Designing an antibody Fv against Sulfurihydrogenibium ForF

The ForF target, possibly one domain of the protein: MELKEKLQKVQEKLENANINPDIDLEFFFFDENSNPLTKPYILVKYYPTETDVRESKIELSQSLLNEDVDNIVGFITFQIENFESEIDSVEFGGE

The starting Fv: VH: EVQLVESGGGLVKPGGSLKLSCAASGFTFSRYTMSWVRQTPEKRLEWVAMILSKSGAIYYPDSVKGRFTISRDNAKNTLYLQMSSLRSEDTAMYYCARQEPGNKLLYWGQGTLVTVSS VL: DIQMTQSPASQSASLGESVTITCLASQTIKDALAWYQQKPGKSPQLLIYAASNLADGVPSRFSGSGSGTKFSFKISSLQAEDFVSYYCQQGYSHRLTFGGGTKLEIK

Co-folded model of the target and the binder:
């Protein structure tokens, strides 16, 4: 699978995933000519309250991009939930 | 106190099935990502299943994918591992573990032994 | 998958000495490395997380360092109870992997 098609499928799967509605994802995968970026990434915006926003950047290394689509999506989903959980444990107290 | 207690291990023939349970107490079970990790007779530790707390996404290594199924019942505070098509290399002590913020496994159960032998 | 190469597989040492165990990751895992101690017949116990942070209640003679692909774990002033097994684990990827383990034996 070519890198462009792989990144398109990764983005599609994440946009259709059951992600927390308080999470916004911005995808930085392509330049203005629709060519893959050399360092593609996702900006994660988490709104734990209506007035608070927390951001994290998930960079997609070359090693990760060599994996299949499902493994890339799994990695990103795992990173998103770790980010949420760390914010929630500080904001609302851990158990 | 946080407690995790595995059960359901035993002796099974190749090709057989077992269902493991992990009873959780002392914390809000539904908030935590949970994993199954096994330790082989050679003392190697291998992760075998993960279920995320928020999305419910499920992951397996290739060695068990299609043969093992992780599930949870948040109302019963119980994690499960359904194992099928068991092979001799699946012989191990099976632990459930609670995943902490920061990608670490702080709480482990005592384990339940699965032996796959003719 | 991210391979964790842990060395040595076994190490002999005397009480009061120091030992260092290393883990090499096949690709960067940033600082997402944990170290576990396992006593015979017990489940693993977390000692160090995020490469260098001691878990609660862990004695200060245990320490960890490293980032990226190379990580070290050190025990200073070995006590009798330290002659057990140790494992590293990466938690960078959802596909968790462990080092092969190090058995520490009294000389």
């Amino acid at each position: 699978m070519e890198l462009k098609e792989k990144l398109q499928k990764v983005q599609e799967k994440l946009e259709n995933a059951n992600i927390n509605p308080d999470i916004d994802l911005e995808f930085f995968f392509f330049d203005e000519n629709s060519n893959p970026l050399t360092k593609p990434y996702i900006l994660v915006k988490y709104y734990p309250t209506e007035t608070d926003v927390r951001e994290s950047k998930i960079e997609l290394s070359q090693s990760l991009l060599n994996e299949d689509v499902d493994n890339i999506v799994g990695f990103i989903t795992f990173q998103i939930e770790n980010f949420e959980s760390e914010i929630d444990s500080v904001e609302f107290g851990g158990e | 106190e946080v407690q995790l207690v595995e059960s359901g291990g035993g002796l099974v023939k190749p090709g057989g099935s077992l269902k493991l349970s992990c009873a959780a107490s002392g914390f809000t079970f539904s908030r935590y990502t949970m994993s199954w990790v096994r330790q082989t007779p050679e003392k190697r530790l291998e992760w075998v299943a993960m279920i995320l707390s928020k999305s419910g996404a499920i992951y397996y290594p290739d060695s068990v994918k299609g043969r093992f199924t992780i599930s949870r019942d948040n109302a019963k505070n119980t994690l499960y591992l359904q194992m099928s098509s068991l092979r001799s290399e699946d012989t191990a002590m099976y632990y459930c573990a609670r995943q902490e913020p920061g990608n670490k496994l702080l709480y482990w159960g005592q384990g339940t032994l699965v032996t796959v032998s003719s | 998958d991210i391979q964790m190469t842990q060395s040595p597989a076994s190490q002999s040492a005397s009480l009061g000495e120091s030992v260092t165990i290393t883990c090499l990751a096949s690709q960067t895992i940033k600082d997402a490395l944990a170290w576990y101690q396992q006593k015979p017949g017990k489940s693993p116990q977390l000692l160090i997380y995020a490469a260098s942070n001691l878990a609660d209640g862990v004695p200060s003679r245990f320490s960890g360092s490293g980032s990226g692909t190379k990580f070290s774990f050190k025990i200073s002033s070995l006590q009798a109870e330290d002659f057990v097994s140790y494992y590293c684990q990466q938690g960078y990827s959802h596909r968790l992997t462990f080092g092969g383990g190090t058995k520490l034996e009294i000389k």

The site is mostly helical. On the target, Gly74, Phe75 and Phe78 form a nonpolar patch beside the acidic Glu81, Glu84, Glu86 and Asp88, with Glu95 at the chain's end. Binder residues carry H: for the heavy chain or L: for the light chain, and unprefixed residues belong to the target. Numbering is sequential along each chain.

All structures and effects on binding here come from computation rather than experiment. Each mutant is built on and compared with the current lead, the best design so far.

What does L:p.Tyr92Ser do in CDR-L3?

Prediction: The modelled interaction gets much weaker. L:Tyr92 rests against Phe75 and hydrogen-bonds through its backbone to Gln79. Serine probably offers too little surface for that packing, but the mutant cannot be placed reliably on the target.

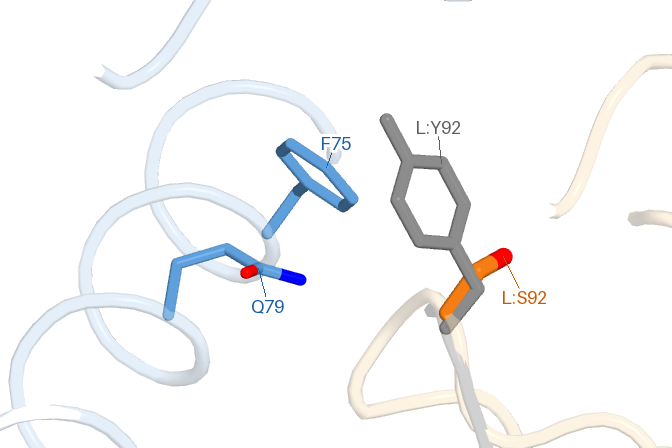
L:p.Tyr92Ser is overlaid on the lead's pose near Phe75 and Gln79, with the old side chain gray, the new one orange and target residues blue. These views use one predicted model apiece and draw its polar contacts as dashes; the description keeps to bonds found in a majority of the models.

How does L:p.His94Gln fare in the same loop?

Prediction: Predicted binding is improved, and this mutant becomes the current lead. Histidine touched Asn71, Gly74, Phe75 and Phe78 and hydrogen-bonded to the Phe75 backbone. Glutamine still covers the nonpolar patch but bonds to the Asn71 backbone, which its flexible amide may reach more comfortably. Elsewhere, H:Tyr59 gains a hydrogen bond to the Gly74 backbone, and H:Gln99 leaves Phe78.

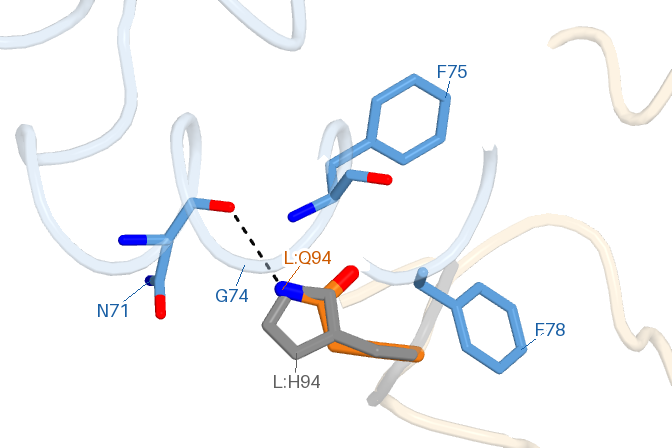
L:p.His94Gln is shown with Asn71, Gly74, Phe75 and Phe78.

What follows from H:p.Phe27Lys in CDR-H1 together with H:p.Leu52Arg in CDR-H2?

Prediction: Predicted affinity is far lower, and no dependable pose emerges. In the lead, H:Phe27 only grazes Glu95, while H:Leu52 lies against Phe78 and Glu81. Positive charges might seem suited to those acids, but arginine could spoil the nonpolar fit at Phe78. Either edit may be responsible.

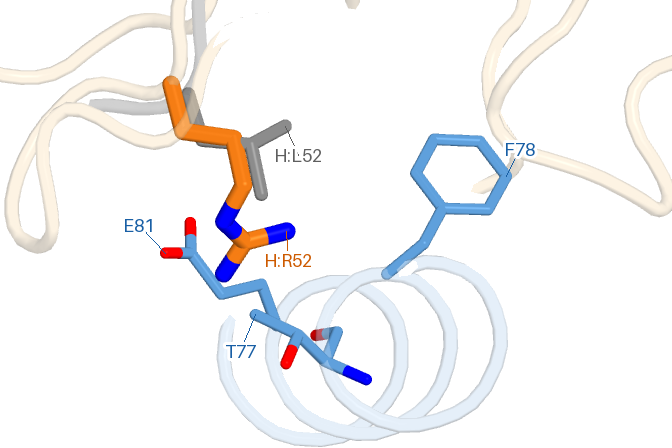
H:p.Leu52Arg is superimposed on the lead's pose beside Thr77, Phe78 and Glu81.

What is the effect of L:p.Tyr92Met?

Prediction: Predicted binding is weaker. Methionine retains both the Phe75 contact and the backbone bond to Gln79, so the contacts alone do not explain the loss. A flexible chain may fit Phe75 less well than a flat ring.

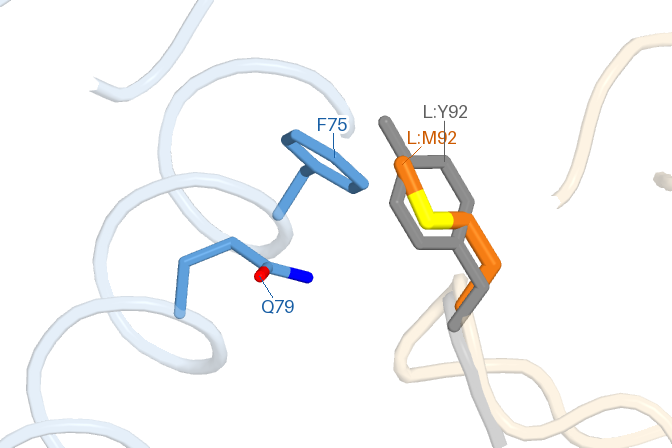
L:p.Tyr92Met appears beside Phe75 and Gln79.

How do H:p.Tyr32Thr in CDR-H1 and H:p.Ser55Gly in CDR-H2 perform together?

Prediction: The pair is predicted to be severely damaging, and its placement on the target is uncertain. H:Tyr32 had packed against Glu95 and bonded to its backbone, while H:Ser55 held Glu81 through backbone and side-chain hydrogen bonds. Losing the tyrosine's reach or the serine's hydroxyl could each be costly, but their effects cannot be separated.

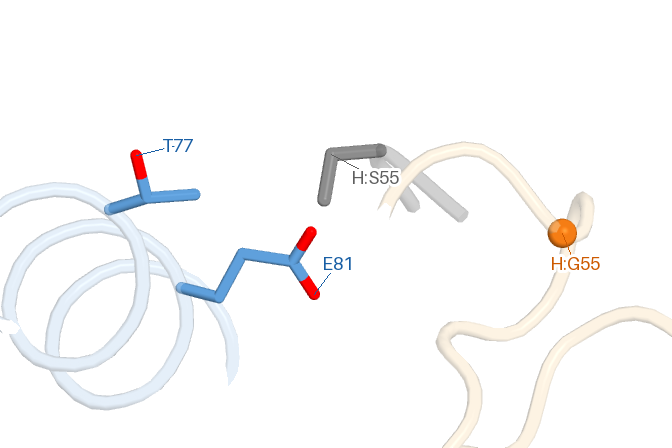
H:p.Ser55Gly is laid over the lead's pose near Thr77 and Glu81.

What happens with H:p.Lys54Arg in CDR-H2?

Prediction: Predicted binding is essentially unchanged, so the lead stays. Like lysine, arginine touches Glu81 and Glu84, bonds through its backbone to Glu81 and forms a salt bridge with Asp88. Its broader charged group also bridges to Glu84, without evident benefit.

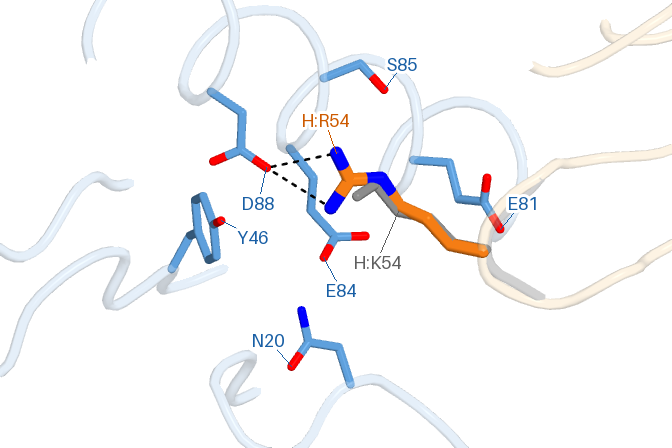
H:p.Lys54Arg is shown among Glu81, Glu84, Ser85 and Asp88.

What if H:p.Lys54Arg is combined with L:p.Leu96Phe in CDR-L3?

Prediction: Predicted affinity is higher, and both edits enter the current lead. Leucine scarcely reached Phe78, whereas the larger phenylalanine packs against it. Arginine again adds the Glu84 salt bridge, and the H:Gly102 backbone gains a hydrogen bond to Asn82. Since arginine alone made little difference, the aromatic contact is the likely source of the gain, although the edits may cooperate.

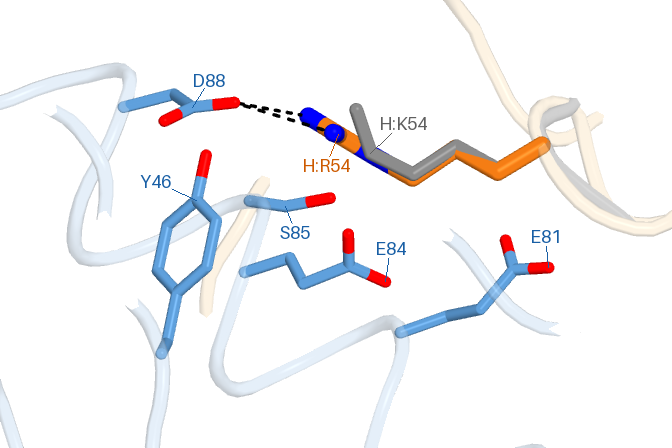
H:p.Lys54Arg is drawn with Tyr46, Glu81, Glu84, Ser85 and Asp88.

How does the design respond to L:p.Tyr92Phe?

Prediction: The edit is predicted to be tolerated, with no gain, and is not adopted. Phenylalanine preserves the Phe75 packing and the backbone bond to Gln79. Set beside serine and methionine, this suggests that the ring matters and the hydroxyl is dispensable.

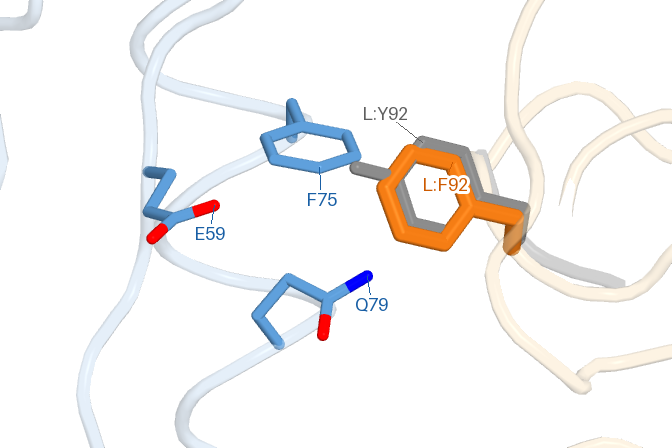
L:p.Tyr92Phe is shown near Glu59, Phe75 and Gln79.

What comes of pairing H:p.Asn103Phe in CDR-H3 with L:p.Gln94Trp?

Prediction: Predicted binding is greatly reduced. H:Phe103 keeps asparagine's contacts with Phe78 and Asn82 and adds Gln79. L:Trp94 still covers the nonpolar patch, but merely touches Asn71 where glutamine bonded to its backbone. Crowding or the lost hydrogen bond may outweigh the added packing, though neither edit can be blamed alone.

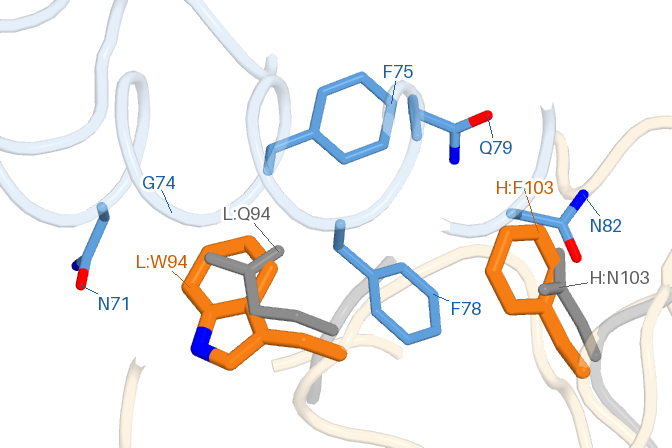
L:p.Gln94Trp and H:p.Asn103Phe appear with Asn71, Gly74, Phe75, Phe78, Gln79 and Asn82.

What does H:p.Pro101Thr do in CDR-H3?

Prediction: The modelled interaction is about as strong as before, and proline stays. Proline touches Ser85 and Glu86, threonine only Ser85. H:Arg54 gains a hydrogen bond to Ser85 while H:Gly102 loses its bond to Asn82, so the changes may offset each other.

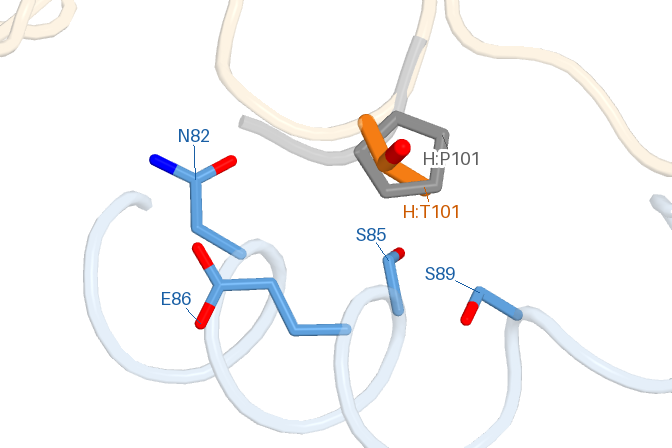
H:p.Pro101Thr is shown with Asn82, Ser85, Glu86 and Ser89.

How does H:p.Tyr59Phe fare in CDR-H2?

Prediction: Predicted binding is stronger, making this the current lead. The ring stays against Gly74, while the hydrogen bond to that residue's backbone disappears. The contacts do not account for the gain. Perhaps the hydroxyl's bond did not repay the cost of removing it from water.

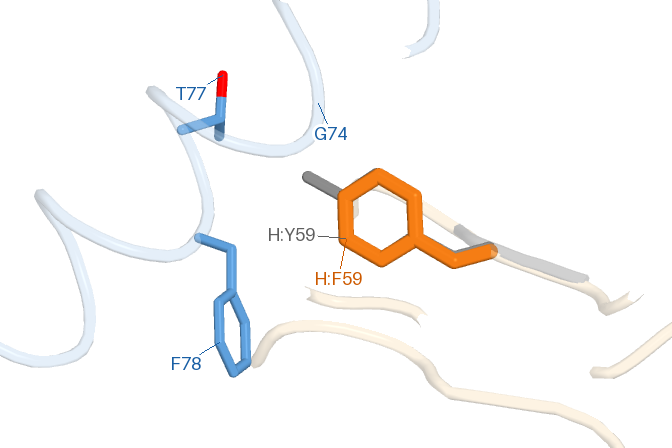
H:p.Tyr59Phe is drawn beside Gly74, Thr77 and Phe78.

What about the neighbouring edit H:p.Ile58Thr?

Prediction: Predicted affinity is about the same, and the lead is retained. Neither isoleucine nor the more polar threonine makes lasting contact with the target.

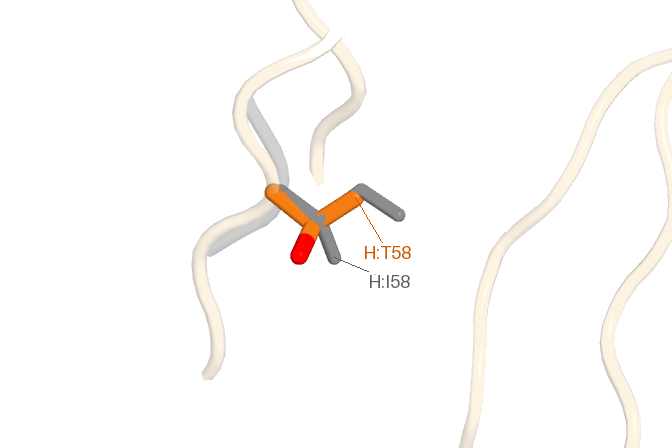
H:p.Ile58Thr is shown with no target residue close enough to draw.

What is the effect of H:p.Leu106Glu in CDR-H3?

Prediction: Predicted binding is effectively unchanged, so leucine remains. Neither residue steadily engages the target, which may explain why an added negative charge is tolerated against so acidic a site.

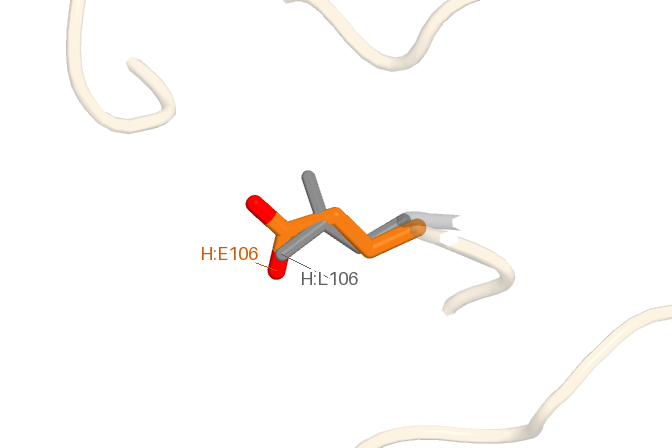
H:p.Leu106Glu appears without any nearby target residue.

What happens with L:p.Ala32Lys in CDR-L1?

Prediction: The edit is predicted to be neutral and is not kept. Alanine has no stable target contact, and lysine only brushes Glu86, forming no salt bridge. H:Asn103 gains a hydrogen bond to Asn82 as H:Gly102 loses its own, and H:Phe27 loses contact with Glu95.

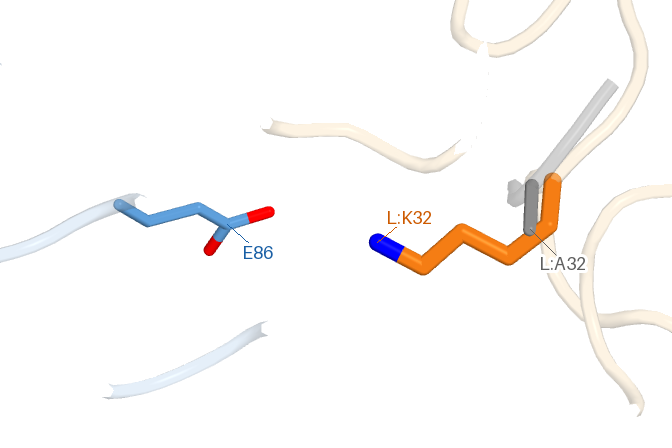
L:p.Ala32Lys is shown near Glu86.

How does H:p.Glu100Asp perform in CDR-H3?

Prediction: Modelled binding holds about level, and glutamate stays. Neither acid has a persistent target contact. The Asn82 hydrogen bond again passes from H:Gly102 to H:Asn103, which leaves Phe78, and H:Arg31 loses its salt bridge to Glu95, all with little net effect.

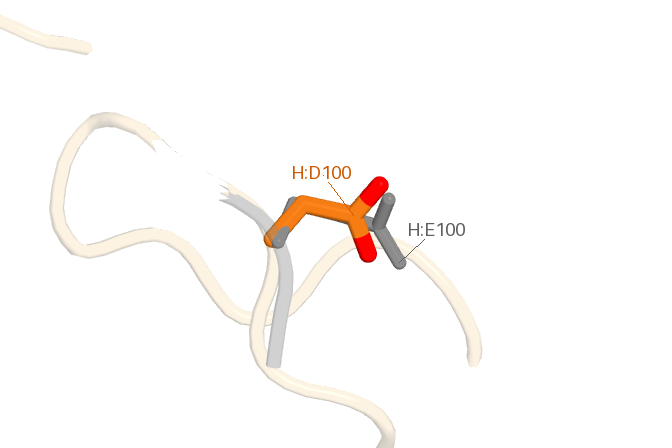
H:p.Glu100Asp is drawn with no target residue in range.

What does H:p.Phe59Ile do in CDR-H2?

Prediction: The modelled interaction gets weaker. Isoleucine loses the ring's contact with Gly74, and H:Phe27 also comes away from Glu95. Glycine leaves the helix backbone exposed, and a flat ring probably covers it better than a shorter, branched side chain.

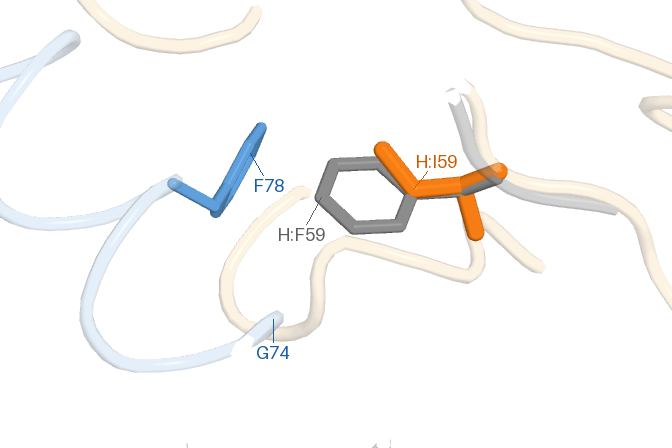
H:p.Phe59Ile appears with Gly74 and Phe78.

What follows from H:p.Lys104Arg in CDR-H3?

Prediction: Predicted affinity hardly moves, and the lead stands. Neither side chain holds on to the target. H:Gly102 loses its backbone bond to Glu86 and H:Asn103 its contact with Phe78, at no apparent cost.

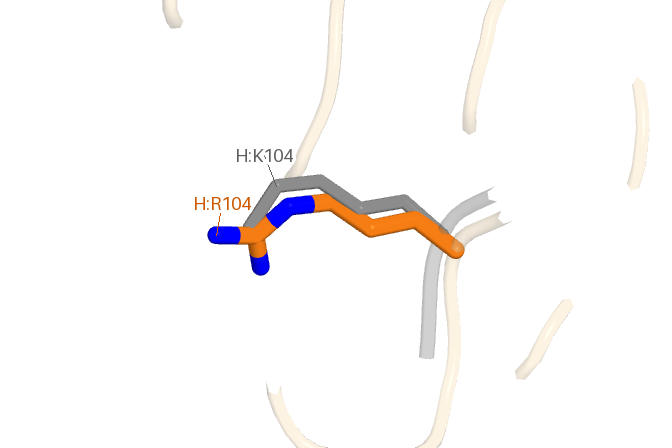
H:p.Lys104Arg is shown with no target residue nearby.

How does L:p.Tyr92Phe fare now that the current lead carries H:Phe59?

Prediction: Predicted binding is again unchanged, and tyrosine is kept. Either ring meets Phe75 with the backbone bond to Gln79 intact.

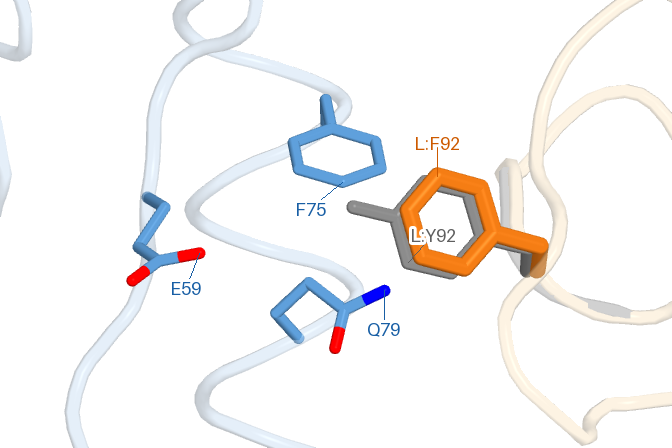
L:p.Tyr92Phe is drawn alongside Glu59, Phe75 and Gln79.

The best design overall carries L:p.His94Gln, L:p.Leu96Phe, H:p.Lys54Arg and H:p.Tyr59Phe. Its predicted binding is far stronger than that of the starting Fv, and its interface is modelled with confidence.

Its sequence: VH: EVQLVESGGGLVKPGGSLKLSCAASGFTFSRYTMSWVRQTPEKRLEWVAMILSRSGAIFYPDSVKGRFTISRDNAKNTLYLQMSSLRSEDTAMYYCARQEPGNKLLYWGQGTLVTVSS VL: DIQMTQSPASQSASLGESVTITCLASQTIKDALAWYQQKPGKSPQLLIYAASNLADGVPSRFSGSGSGTKFSFKISSLQAEDFVSYYCQQGYSQRFTFGGGTKLEIK

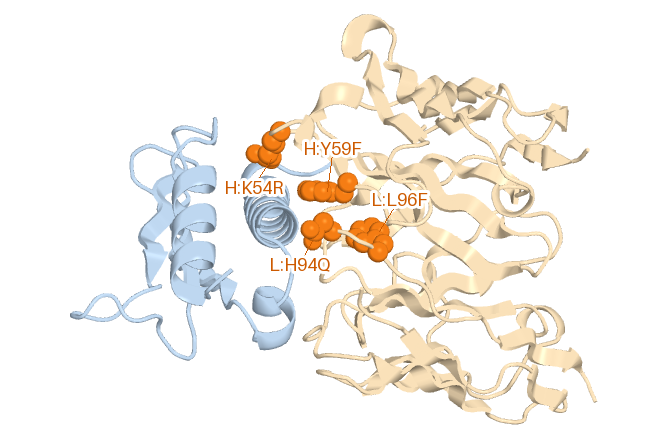
The whole final complex shows the target in pale blue and the binder in pale orange, with side chains that differ from the start as orange spheres.

What does this target want from a binder?

The predictions favor aromatic rings around the nonpolar patch: L:Tyr92 or L:Phe92 against Phe75, H:Phe59 over Gly74 and, probably, L:Phe96 against Phe78, alongside H:Met50 and H:Leu52. They also favor L:Gln94, which combines packing with a hydrogen bond to the Asn71 backbone.

On the acidic side, the best model uses polar and basic partners. H:Ser55 bonds to Glu81, and H:Arg54 pairs with Glu84 and Asp88, although lysine did about as well in direct comparison. H:Thr28, H:Arg31 and H:Tyr32 hold Glu95, while the H:Gly102 backbone meets Asn82 and Glu86.

The predictions argue against replacing the ring at L:92 with serine or methionine, or the ring at H:59 with isoleucine. They also disfavor, as paired edits, positive charges at H:27 and H:52, smaller residues at H:32 and H:55, and bulky aromatics at H:103 and L:94. Edits at positions without steady target contact bring no predicted gain, and an extra hydrogen bond or salt bridge need not bring one either.